Scientist: How does a binder cover a surface where greasy side chains lie among charged ones, without stranding a charge away from water? That is the problem posed by this site on 3-hydroxyacyl-[acyl-carrier-protein] dehydratase from a Gemmatimonadota bacterium.

The target sequence is MLLVDRITEYEAGRRIVGIKNVTINEPFFQGHYPGHPVMPGVLVIEAMAQVGGLLLMDQIENCEDKVVYFMSLDNVKWRRPITPGDTIVFELELTKYRRQVCKMRGCAYVEGKLAAEADLMARIVDR

The starting binder, a 65-residue minibinder, is GPFRLSAAFQIELFALYLIHQNRQGKMSREEAIRRFRKYVEEYVDDPDERRFAEHVLKNVKRLPN

Computed backbone of the complex, before any changes:
Amino acid sequence: MLLVDRITEYEAGRRIVGIKNVTINEPFFQGHYPGHPVMPGVLVIEAMAQVGGLLLMDQIENCEDKVVYFMSLDNVKWRRPITPGDTIVFELELTKYRRQVCKMRGCAYVEGKLAAEADLMARIVDR
Amino acid sequence: GPFRLSAAFQIELFALYLIHQNRQGKMSREEAIRRFRKYVEEYVDDPDERRFAEHVLKNVKRLPN
Repeated sequence: MLLVDRITEYEAGRRIVGIKNVTINEPFFQGHYPGHPVMPGVLVIEAMAQVGGLLLMDQIENCEDKVVYFMSLDNVKWRRPITPGDTIVFELELTKYRRQVCKMRGCAYVEGKLAAEADLMARIVDR
Repeated sequence: GPFRLSAAFQIELFALYLIHQNRQGKMSREEAIRRFRKYVEEYVDDPDERRFAEHVLKNVKRLPN
């Protein structure tokens, strides 16, 4: 199951934008919640991390031999529920990158309104 | 600090990378499939994770040539 449908903007080493179209048939709506489908907030952050991780993978040699570990999430806020019919726009920007450690600012928008945000720190390590 | 160490996360991320390379014209569909299968063969041993990877592979197989 892919949590990211498409990359729509890409600036190597700086910024990436991806989208997820949210449909009623997504498996994560089963039991969450009866009569009130809401995308689990942890999956919104996971999708955000996938988009950010792609920006990092494209920067490294032999990326299949590396692992992107997200070490911390800070300032995580879920501002609006995400429901079937929504298109999520994930925007991630690299704010610092040193010696295989990076920091990123992530935002998720629905209809141009901020639905979730986080500061992410990741490390790239050998397998 | 917390780590995202999930094999499913890493499998999805690598698939997303291959799809991105293909859409930029840097990699054919066939090469993306070959690299994904090689990745699974080398790094994914758990049977449940291999079944997940086969599901993810379908997304790579649907790429344009």

Colleague: Every structure and outcome here comes from computation, with no affinity measured. The binder meets the target through an opening loop and three helices, chiefly the first. Mutations always refer to the binder, and each mutant is compared with the baseline, the best design so far.

Scientist: What would you anticipate for binding with Leu5Gln, Phe9Thr, Gln10Ser and Leu16Met?

Colleague: A large predicted decline. In the first helix, Phe9 rests against target Glu46, Ala49, Gln50 and Phe70, and threonine seems too small to reach them. Gln5 leaves target Tyr69, and Ser10 loses the hydrogen bond to target Val68's backbone. Met16 keeps leucine's partners and adds target Leu2.

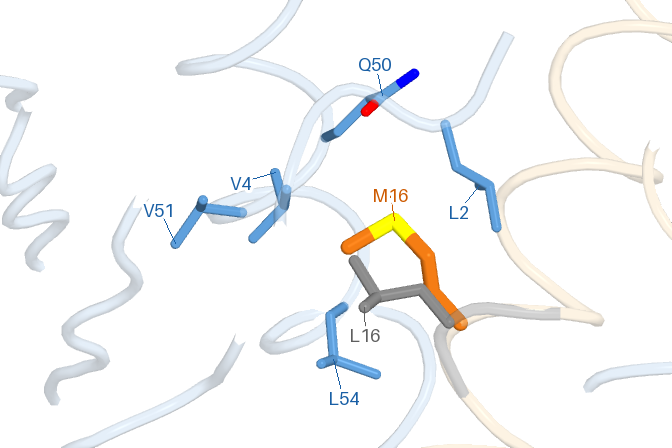
Leu16Met beside target Leu2, Val4, Gln50 and Leu54, with the old side chain gray, the new one orange and target residues blue. Here and below, any dashes link polar atoms that lie close in one sampled model; the text counts only contacts that most of the models share.

Scientist: Do Phe3Leu, Glu12Val, Arg35Lys and Tyr39Ser make it bind better?

Colleague: No, it is predicted to bind far worse. The binder shifts, Leu3 in the opening loop loses target Met71, and Val12 cannot hydrogen-bond to target Gln50 as glutamate does. In the second helix, Lys35 gains a salt bridge to target Glu64, but Ser39 gives up the ring that covers Glu64 and Arg127.

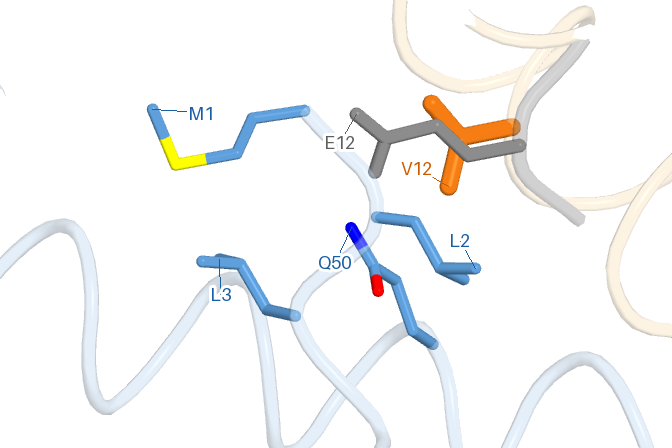
Glu12Val with target Met1, Leu2, Leu3 and Gln50.

Scientist: Is the mutant with Phe3Tyr, Phe9Gln, Glu12Ser and Arg35His an improvement or a regression?

Colleague: A severe regression in the prediction. No reliable binding arrangement emerges, so new contacts are unknown. Trading the Phe9 ring for a polar amide plausibly removes an anchor.

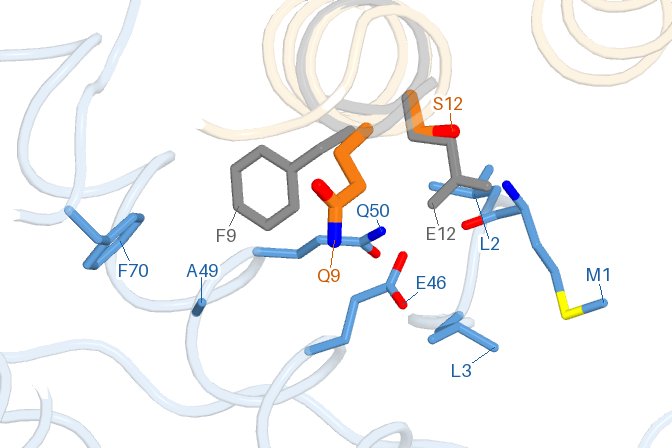
Phe9Gln and Glu12Ser near target Leu2, Glu46, Ala49, Gln50 and Phe70.

Scientist: How would binding shift with Leu13Phe, Arg23Lys, Tyr39Trp and Tyr43Trp?

Colleague: It would likely weaken sharply, and the model cannot place the binder with confidence. Binder Leu13 lies against the target helix at Gly53, between Gln50 and Met57. A ring may not fit there, though the bulky tryptophans in the second helix could also be responsible.

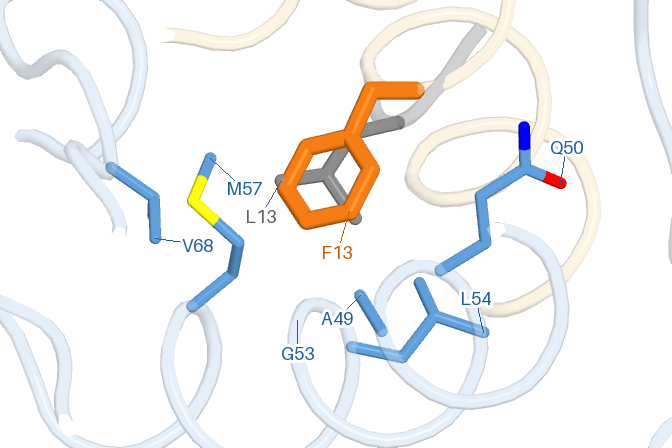
Leu13Phe among target Gln50, Gly53, Leu54, Met57 and Val68.

Scientist: What is your best estimate for Phe9His, Arg23Glu, Tyr39Ala and Phe52Met?

Colleague: Much weaker binding, by this estimate, with no dependable structure. Glu23 could relieve repulsion from target Arg6, but histidine is more polar than Phe9, and Ala39 cannot cover target Arg127 as tyrosine does. Phe52, in the third helix, only grazes the target to begin with.

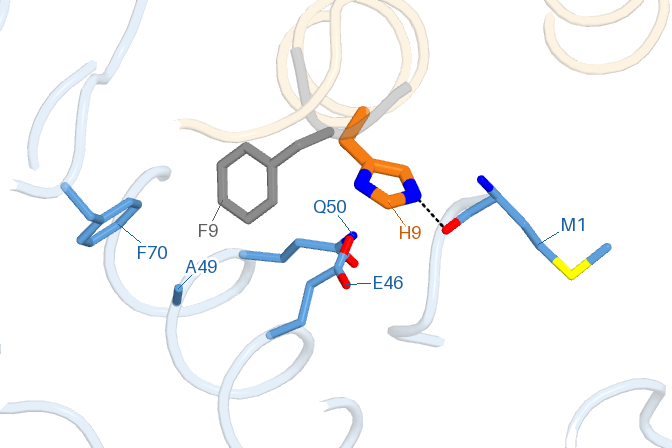
Phe9His near target Glu46, Ala49, Gln50 and Phe70.

Scientist: What would you expect from Leu5Asn, Gln10Asp, His20Phe and Tyr39Phe?

Colleague: A predicted improvement, making this the new baseline. Asp10 exchanges a hydrogen bond to target Val68 for a salt bridge with target Arg127. Phe20, further along the first helix, keeps histidine's contact with target Tyr10 and reaches Ile7 and Asp58. Charge pairing and a greasier ring may outweigh the losses: Asn5 leaves target Tyr69, Phe39 stays against Arg127 without a hydroxyl to bond to it, and hydrogen bonds to target Gln50 disappear.

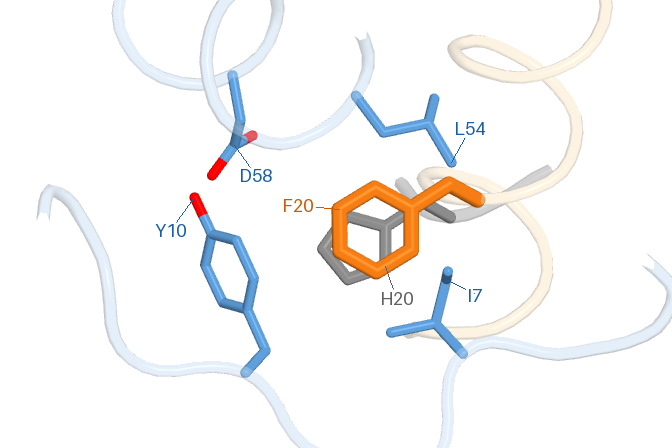
His20Phe with target Ile7, Tyr10, Leu54 and Asp58.

Scientist: Does adding Gly1Asn, Phe9Leu, Glu12Met and Gln21Tyr help binding?

Colleague: No, predicted binding is far worse, and the binder's position becomes uncertain. The mutant removes the Phe9 ring and the side chains that hydrogen-bond to the target's Met1 backbone and Asp58, namely Glu12 and Gln21. Any of these losses could matter.

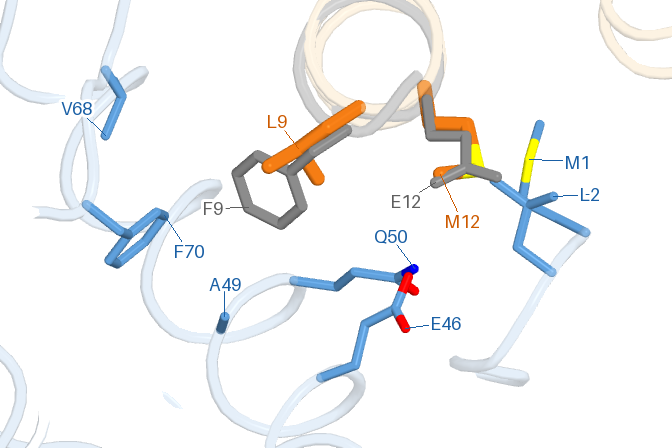
Glu12Met and Phe9Leu near target Met1, Leu2, Ala49, Gln50 and Phe70.

Scientist: Are Pro2Asn, Arg4Leu, Tyr17Phe and Gln24Arg a step forward or back?

Colleague: Forward, according to the prediction, and they join the baseline. The opening loop rearranges. Leu4 takes over target Glu46, Ala49 and Phe70 from Pro2 and adds Leu73, a largely nonpolar patch that should suit leucine better than arginine. Binder Phe3 gains target Val42 and Glu46, and Asn5 hydrogen-bonds to target Phe70's backbone. In the first helix, Phe17 keeps target Met57 and Cys63 and adds Asp58, which forms a salt bridge with binder Arg24 while losing its bond to Gln21. No single mutation can be credited.

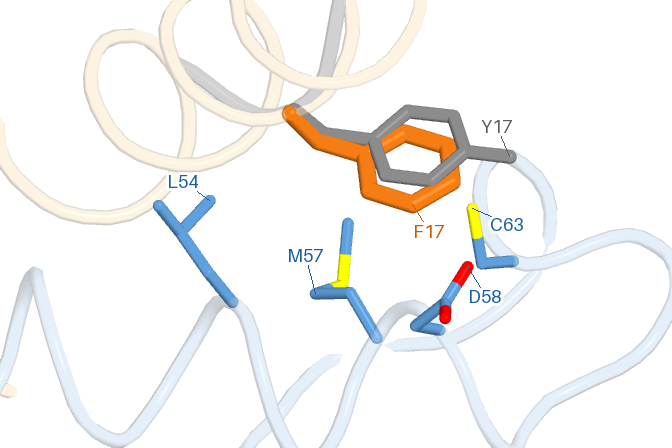
Tyr17Phe beside target Leu54, Met57, Asp58 and Cys63.

Scientist: What happens to binding with Asn5Val, Phe9Tyr, Leu16Phe and Phe39Lys?

Colleague: It would probably weaken greatly. Phe16 reaches further, to target Asp5, Arg6 and Ile7, but the binder moves and Tyr9 leaves phenylalanine's site. Val5 loses the hydrogen bond to target Phe70, and Lys39 puts a positive charge beside target Arg127. Extra bulk at position 9 or 16 may displace the helix.

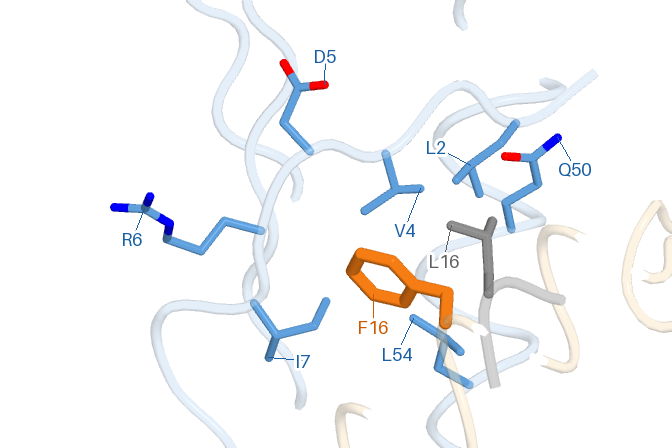
Leu16Phe with target Leu2, Val4, Asp5, Arg6, Ile7 and Leu54.

Scientist: Would you estimate that Asp10Tyr, Phe17Ala, Gln21Leu and Arg23Tyr strengthen, weaken or preserve binding?

Colleague: They weaken it greatly, by this estimate. Tyr10 gives up the salt bridge to target Arg127, and Ala17 retains only target Cys63, uncovering Met57. That apparently costs more than is gained by Tyr10 reaching target Val67 and Val68, Leu21 reaching Ile60 and Glu61, and Tyr23 lying against Arg6.

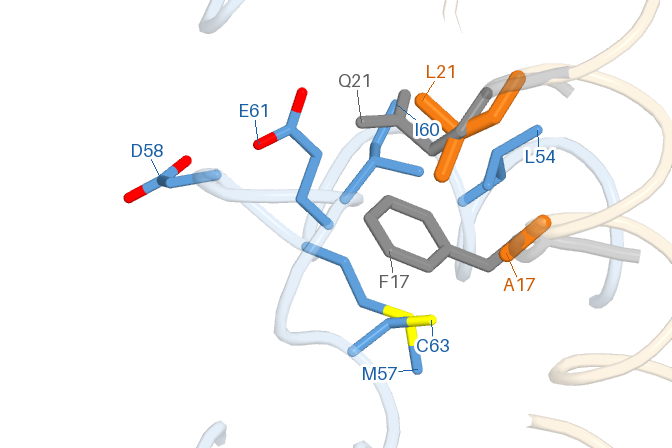
Phe17Ala and Gln21Leu near target Met57, Asp58, Ile60, Glu61 and Cys63.

Scientist: What outcome would you anticipate from Phe3Met, Phe9Leu, Glu12Asp and Arg35His?

Colleague: A steep predicted decline. Met3 keeps only target Val42, losing Ile45, Glu46 and Leu73, and Leu9 keeps only target Phe70. Both seem poor substitutes for a broad ring. Asp12 behaves like glutamate, while His35 loses the salt bridge that Arg35 now makes with target Glu64.

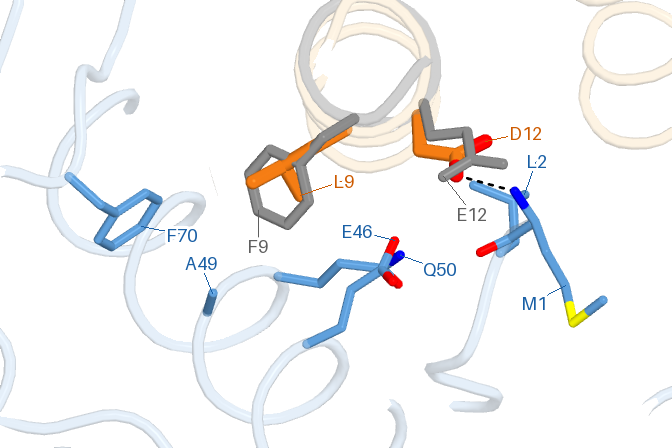
Glu12Asp and Phe9Leu near target Met1, Leu2, Glu46 and Phe70.

Scientist: Is binding any better with Phe3His, Arg23Trp, Arg35His and Phe39Asp?

Colleague: No, it is modelled as far worse. His3 leaves the patch around target Val42 and Leu73, perhaps because it is too polar, and His35 only brushes target Glu64. Trp23 meets target Arg6 and Ile7, and Asp39 pairs with Arg127, without rescuing the mutant.

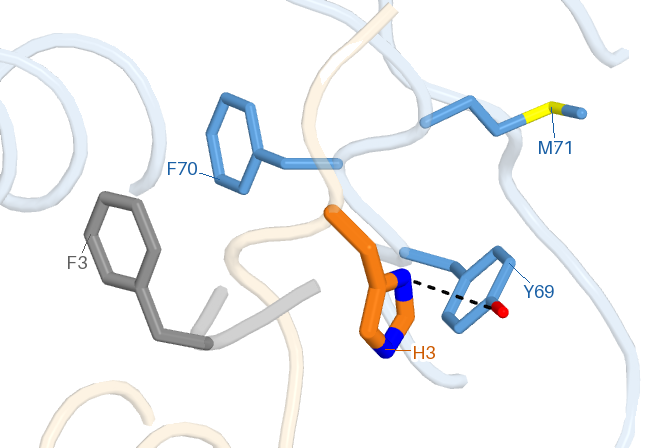
Phe3His near target Tyr69, Phe70 and Met71, with the old binder overlaid on the new pose.

Scientist: Do Asn5Trp, Glu12Val, Arg35His and Tyr43Asp improve on the baseline or fall behind?

Colleague: They fall far behind in predicted binding. Trp5 reaches target Val67 but drops the bond to Phe70's backbone, and neighbouring binder Phe3 loses target Val42 and Ile45, suggesting a loosened loop. Val12 loses the hydrogen bond to target Met1, and Asp43 the one to Asp65. His35 meets target Glu64 with a hydrogen bond in place of a salt bridge.

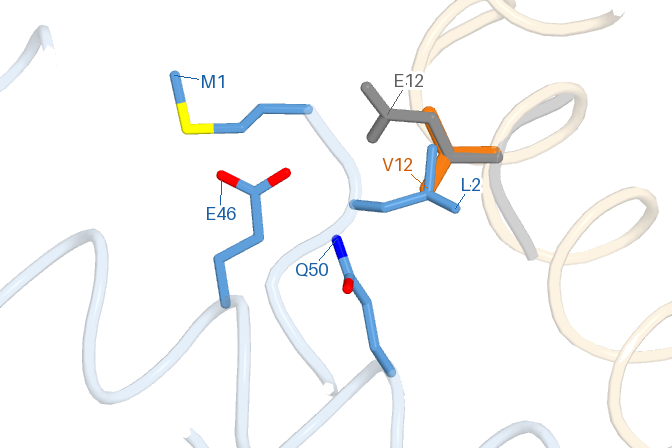
Glu12Val beside target Met1, Leu2, Glu46 and Gln50.

Scientist: How would binding respond to Asp10Ser, Phe17Met, Phe20Ser and Phe39Met?

Colleague: It would likely drop a long way, and no trustworthy complex is predicted. The mutant removes the charge paired with target Arg127 and the rings against target Met57, Tyr10 and Arg127. Serine, in particular, offers little to the nonpolar surface beneath Phe20.

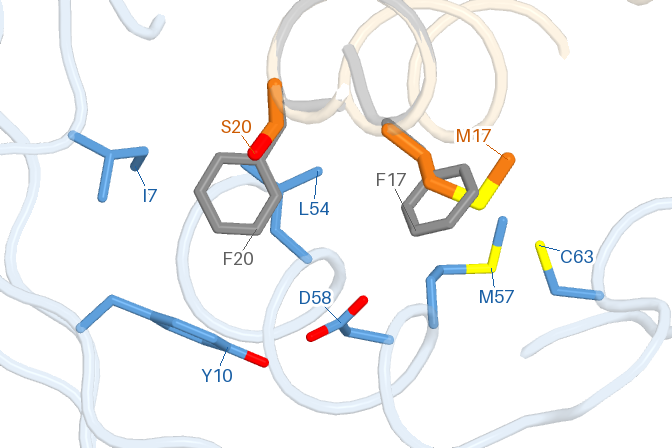
Phe17Met and Phe20Ser near target Ile7, Tyr10, Leu54 and Met57, with the mutant overlaid on the earlier design's pose.

Scientist: Could you estimate the effect of Phe3Tyr, Phe9Leu, Glu12Lys and Phe39Glu?

Colleague: Greatly weakened binding, by this estimate. Lys12 turns repulsion from target Glu46 into a salt bridge, and Glu39 pairs with target Arg127, although binder Asp10 loses that partner. Meanwhile Tyr3 has no lasting hold on the target and Leu9 only skims it. Matching charges seems unable to replace that nonpolar contact.

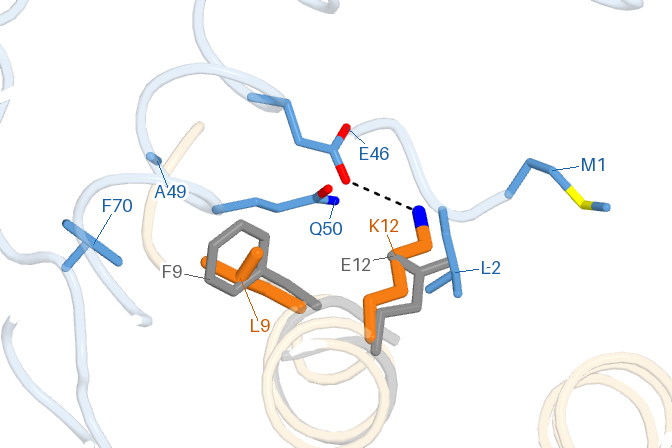
Glu12Lys and Phe9Leu near target Leu2, Glu46, Gln50 and Phe70.

Scientist: What would you expect with Asp10Glu, Phe14Leu, Phe17Met and Phe20Met?

Colleague: A large computed decline, which the local contacts explain poorly. Glu10 still pairs with target Arg127, Leu14 still touches Glu64, and the methionines keep most of the rings' partners, though Met20 loses target Tyr10. Farther away, binder Phe3 loses target Ile45 and Leu73. Flexible side chains may seat the helix less firmly than rings do.

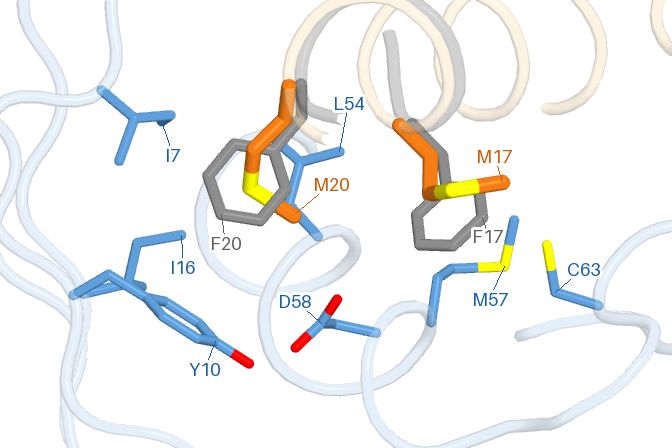
Phe20Met and Phe17Met among target Ile7, Tyr10, Leu54, Met57, Asp58 and Cys63.

Scientist: Do Phe3Pro, Glu12Gln, Phe17Arg and Asp45Ser make it bind better?

Colleague: No, the prediction is much worse. Pro3 keeps only target Glu46, leaving the nonpolar patch, and Arg17 brings a charge against target Leu54 and Met57, which is probably costly. Gln12 retains the hydrogen bond to target Met1. Position 45, in a binder loop, stays clear of the target either way.

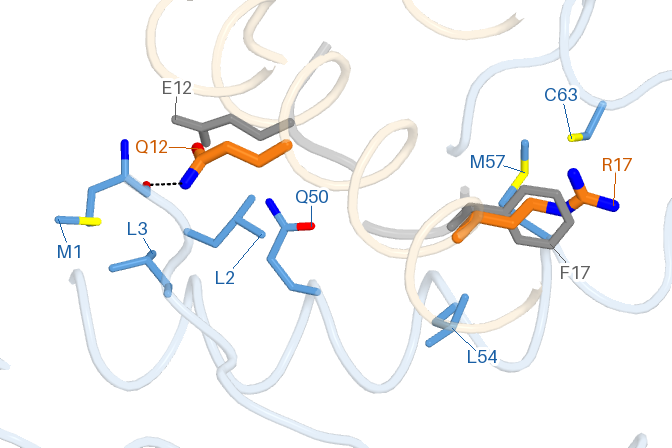
Glu12Gln and Phe17Arg near target Met1, Leu2, Leu54, Met57 and Cys63.

Scientist: Is the mutant with Asn5Trp, Phe9Ile, Phe17Asn and Arg24Lys a gain or a loss?

Colleague: A heavy predicted loss, with no convincing placement of the binder. Lys24 could in principle still pair with target Asp58, so the likelier causes are the missing rings at positions 9 and 17 and the loss of Asn5 beside target Phe70.

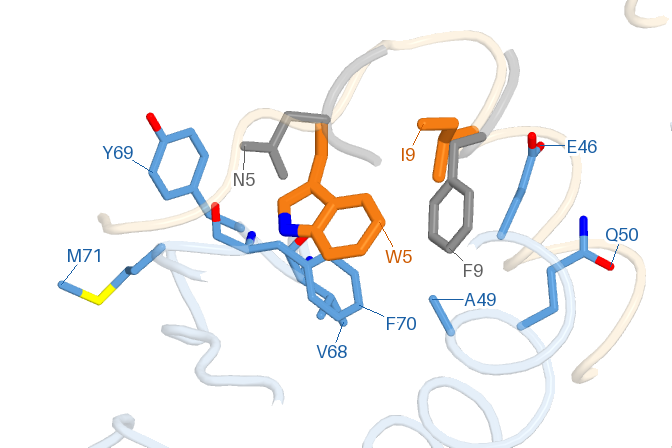
Phe9Ile and Asn5Trp near target Ala49, Gln50, Tyr69 and Phe70, with the mutant overlaid on the earlier design's pose.

Scientist: How would binding change with Asn5Tyr, Leu13Lys, Leu16Met and Phe39Leu?

Colleague: It would probably weaken substantially. Lys13 leaves target Gly53, Met57 and Val68 to pair with Glu46, suggesting that leucine's site does not welcome a charge. The binder settles differently, Tyr5 loses the bond to target Phe70, and binder Phe3 slips off target Val42 and Ile45. Met16 trades target Val4 and Gln50 for Leu54, while Leu39 stays against Arg127.

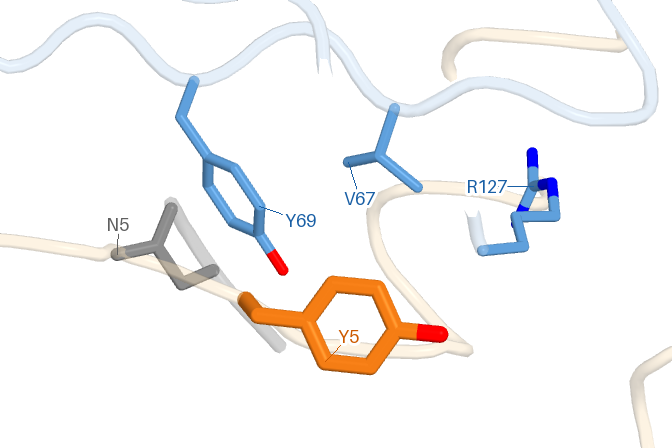
Asn5Tyr near target Val67, Tyr69 and Arg127, with the old binder overlaid on the new pose.

Scientist: Which design comes out best overall?

Colleague: The one that carries Leu5Asn, Gln10Asp, His20Phe and Tyr39Phe together with Pro2Asn, Arg4Leu, Tyr17Phe and Gln24Arg. It is predicted to bind far better than the starting binder, with a confidently modelled interface.

Its sequence is GNFLNSAAFDIELFALFLIFQNRRGKMSREEAIRRFRKFVEEYVDDPDERRFAEHVLKNVKRLPN

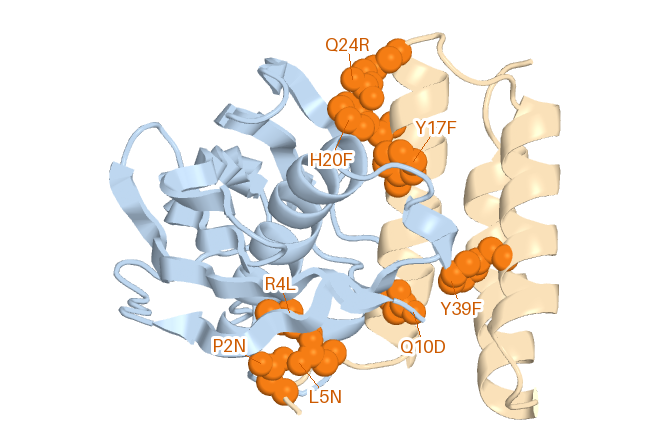
The whole final complex, with the target pale blue, the binder pale orange and side chains that differ from the start shown as orange spheres.

Scientist: So what does this target want from a binder?

Colleague: The predictions favor a continuous nonpolar face, though each position's role is inferred from grouped mutations. In the binder's loop, Phe3 and Leu4 cover target Val42, Ile45, Ala49 and Leu73, while Asn5 bonds to target Phe70's backbone. Along the first helix, they favor Phe9 against target Ala49 and Phe70, Leu13 over Gly53, Leu16 by Val4, Phe17 on Met57, and Phe20 against Ile7 and Tyr10.

Around that face they favor polar partners: binder Asp10 for target Arg127, which binder Phe39 also covers, Arg24 for target Asp58, Arg35 for target Glu64, and Tyr43 for target Asp65.

They disfavor shrinking the rings or making them polar, and putting charge at positions 13 or 17. Every mutant that replaces Phe3 or Phe9 fares far worse, even with tyrosine. Like charges remain close at binder Glu12, Arg23 and Glu42, but no mutant that relieves one while giving up nonpolar contact is predicted to come out ahead.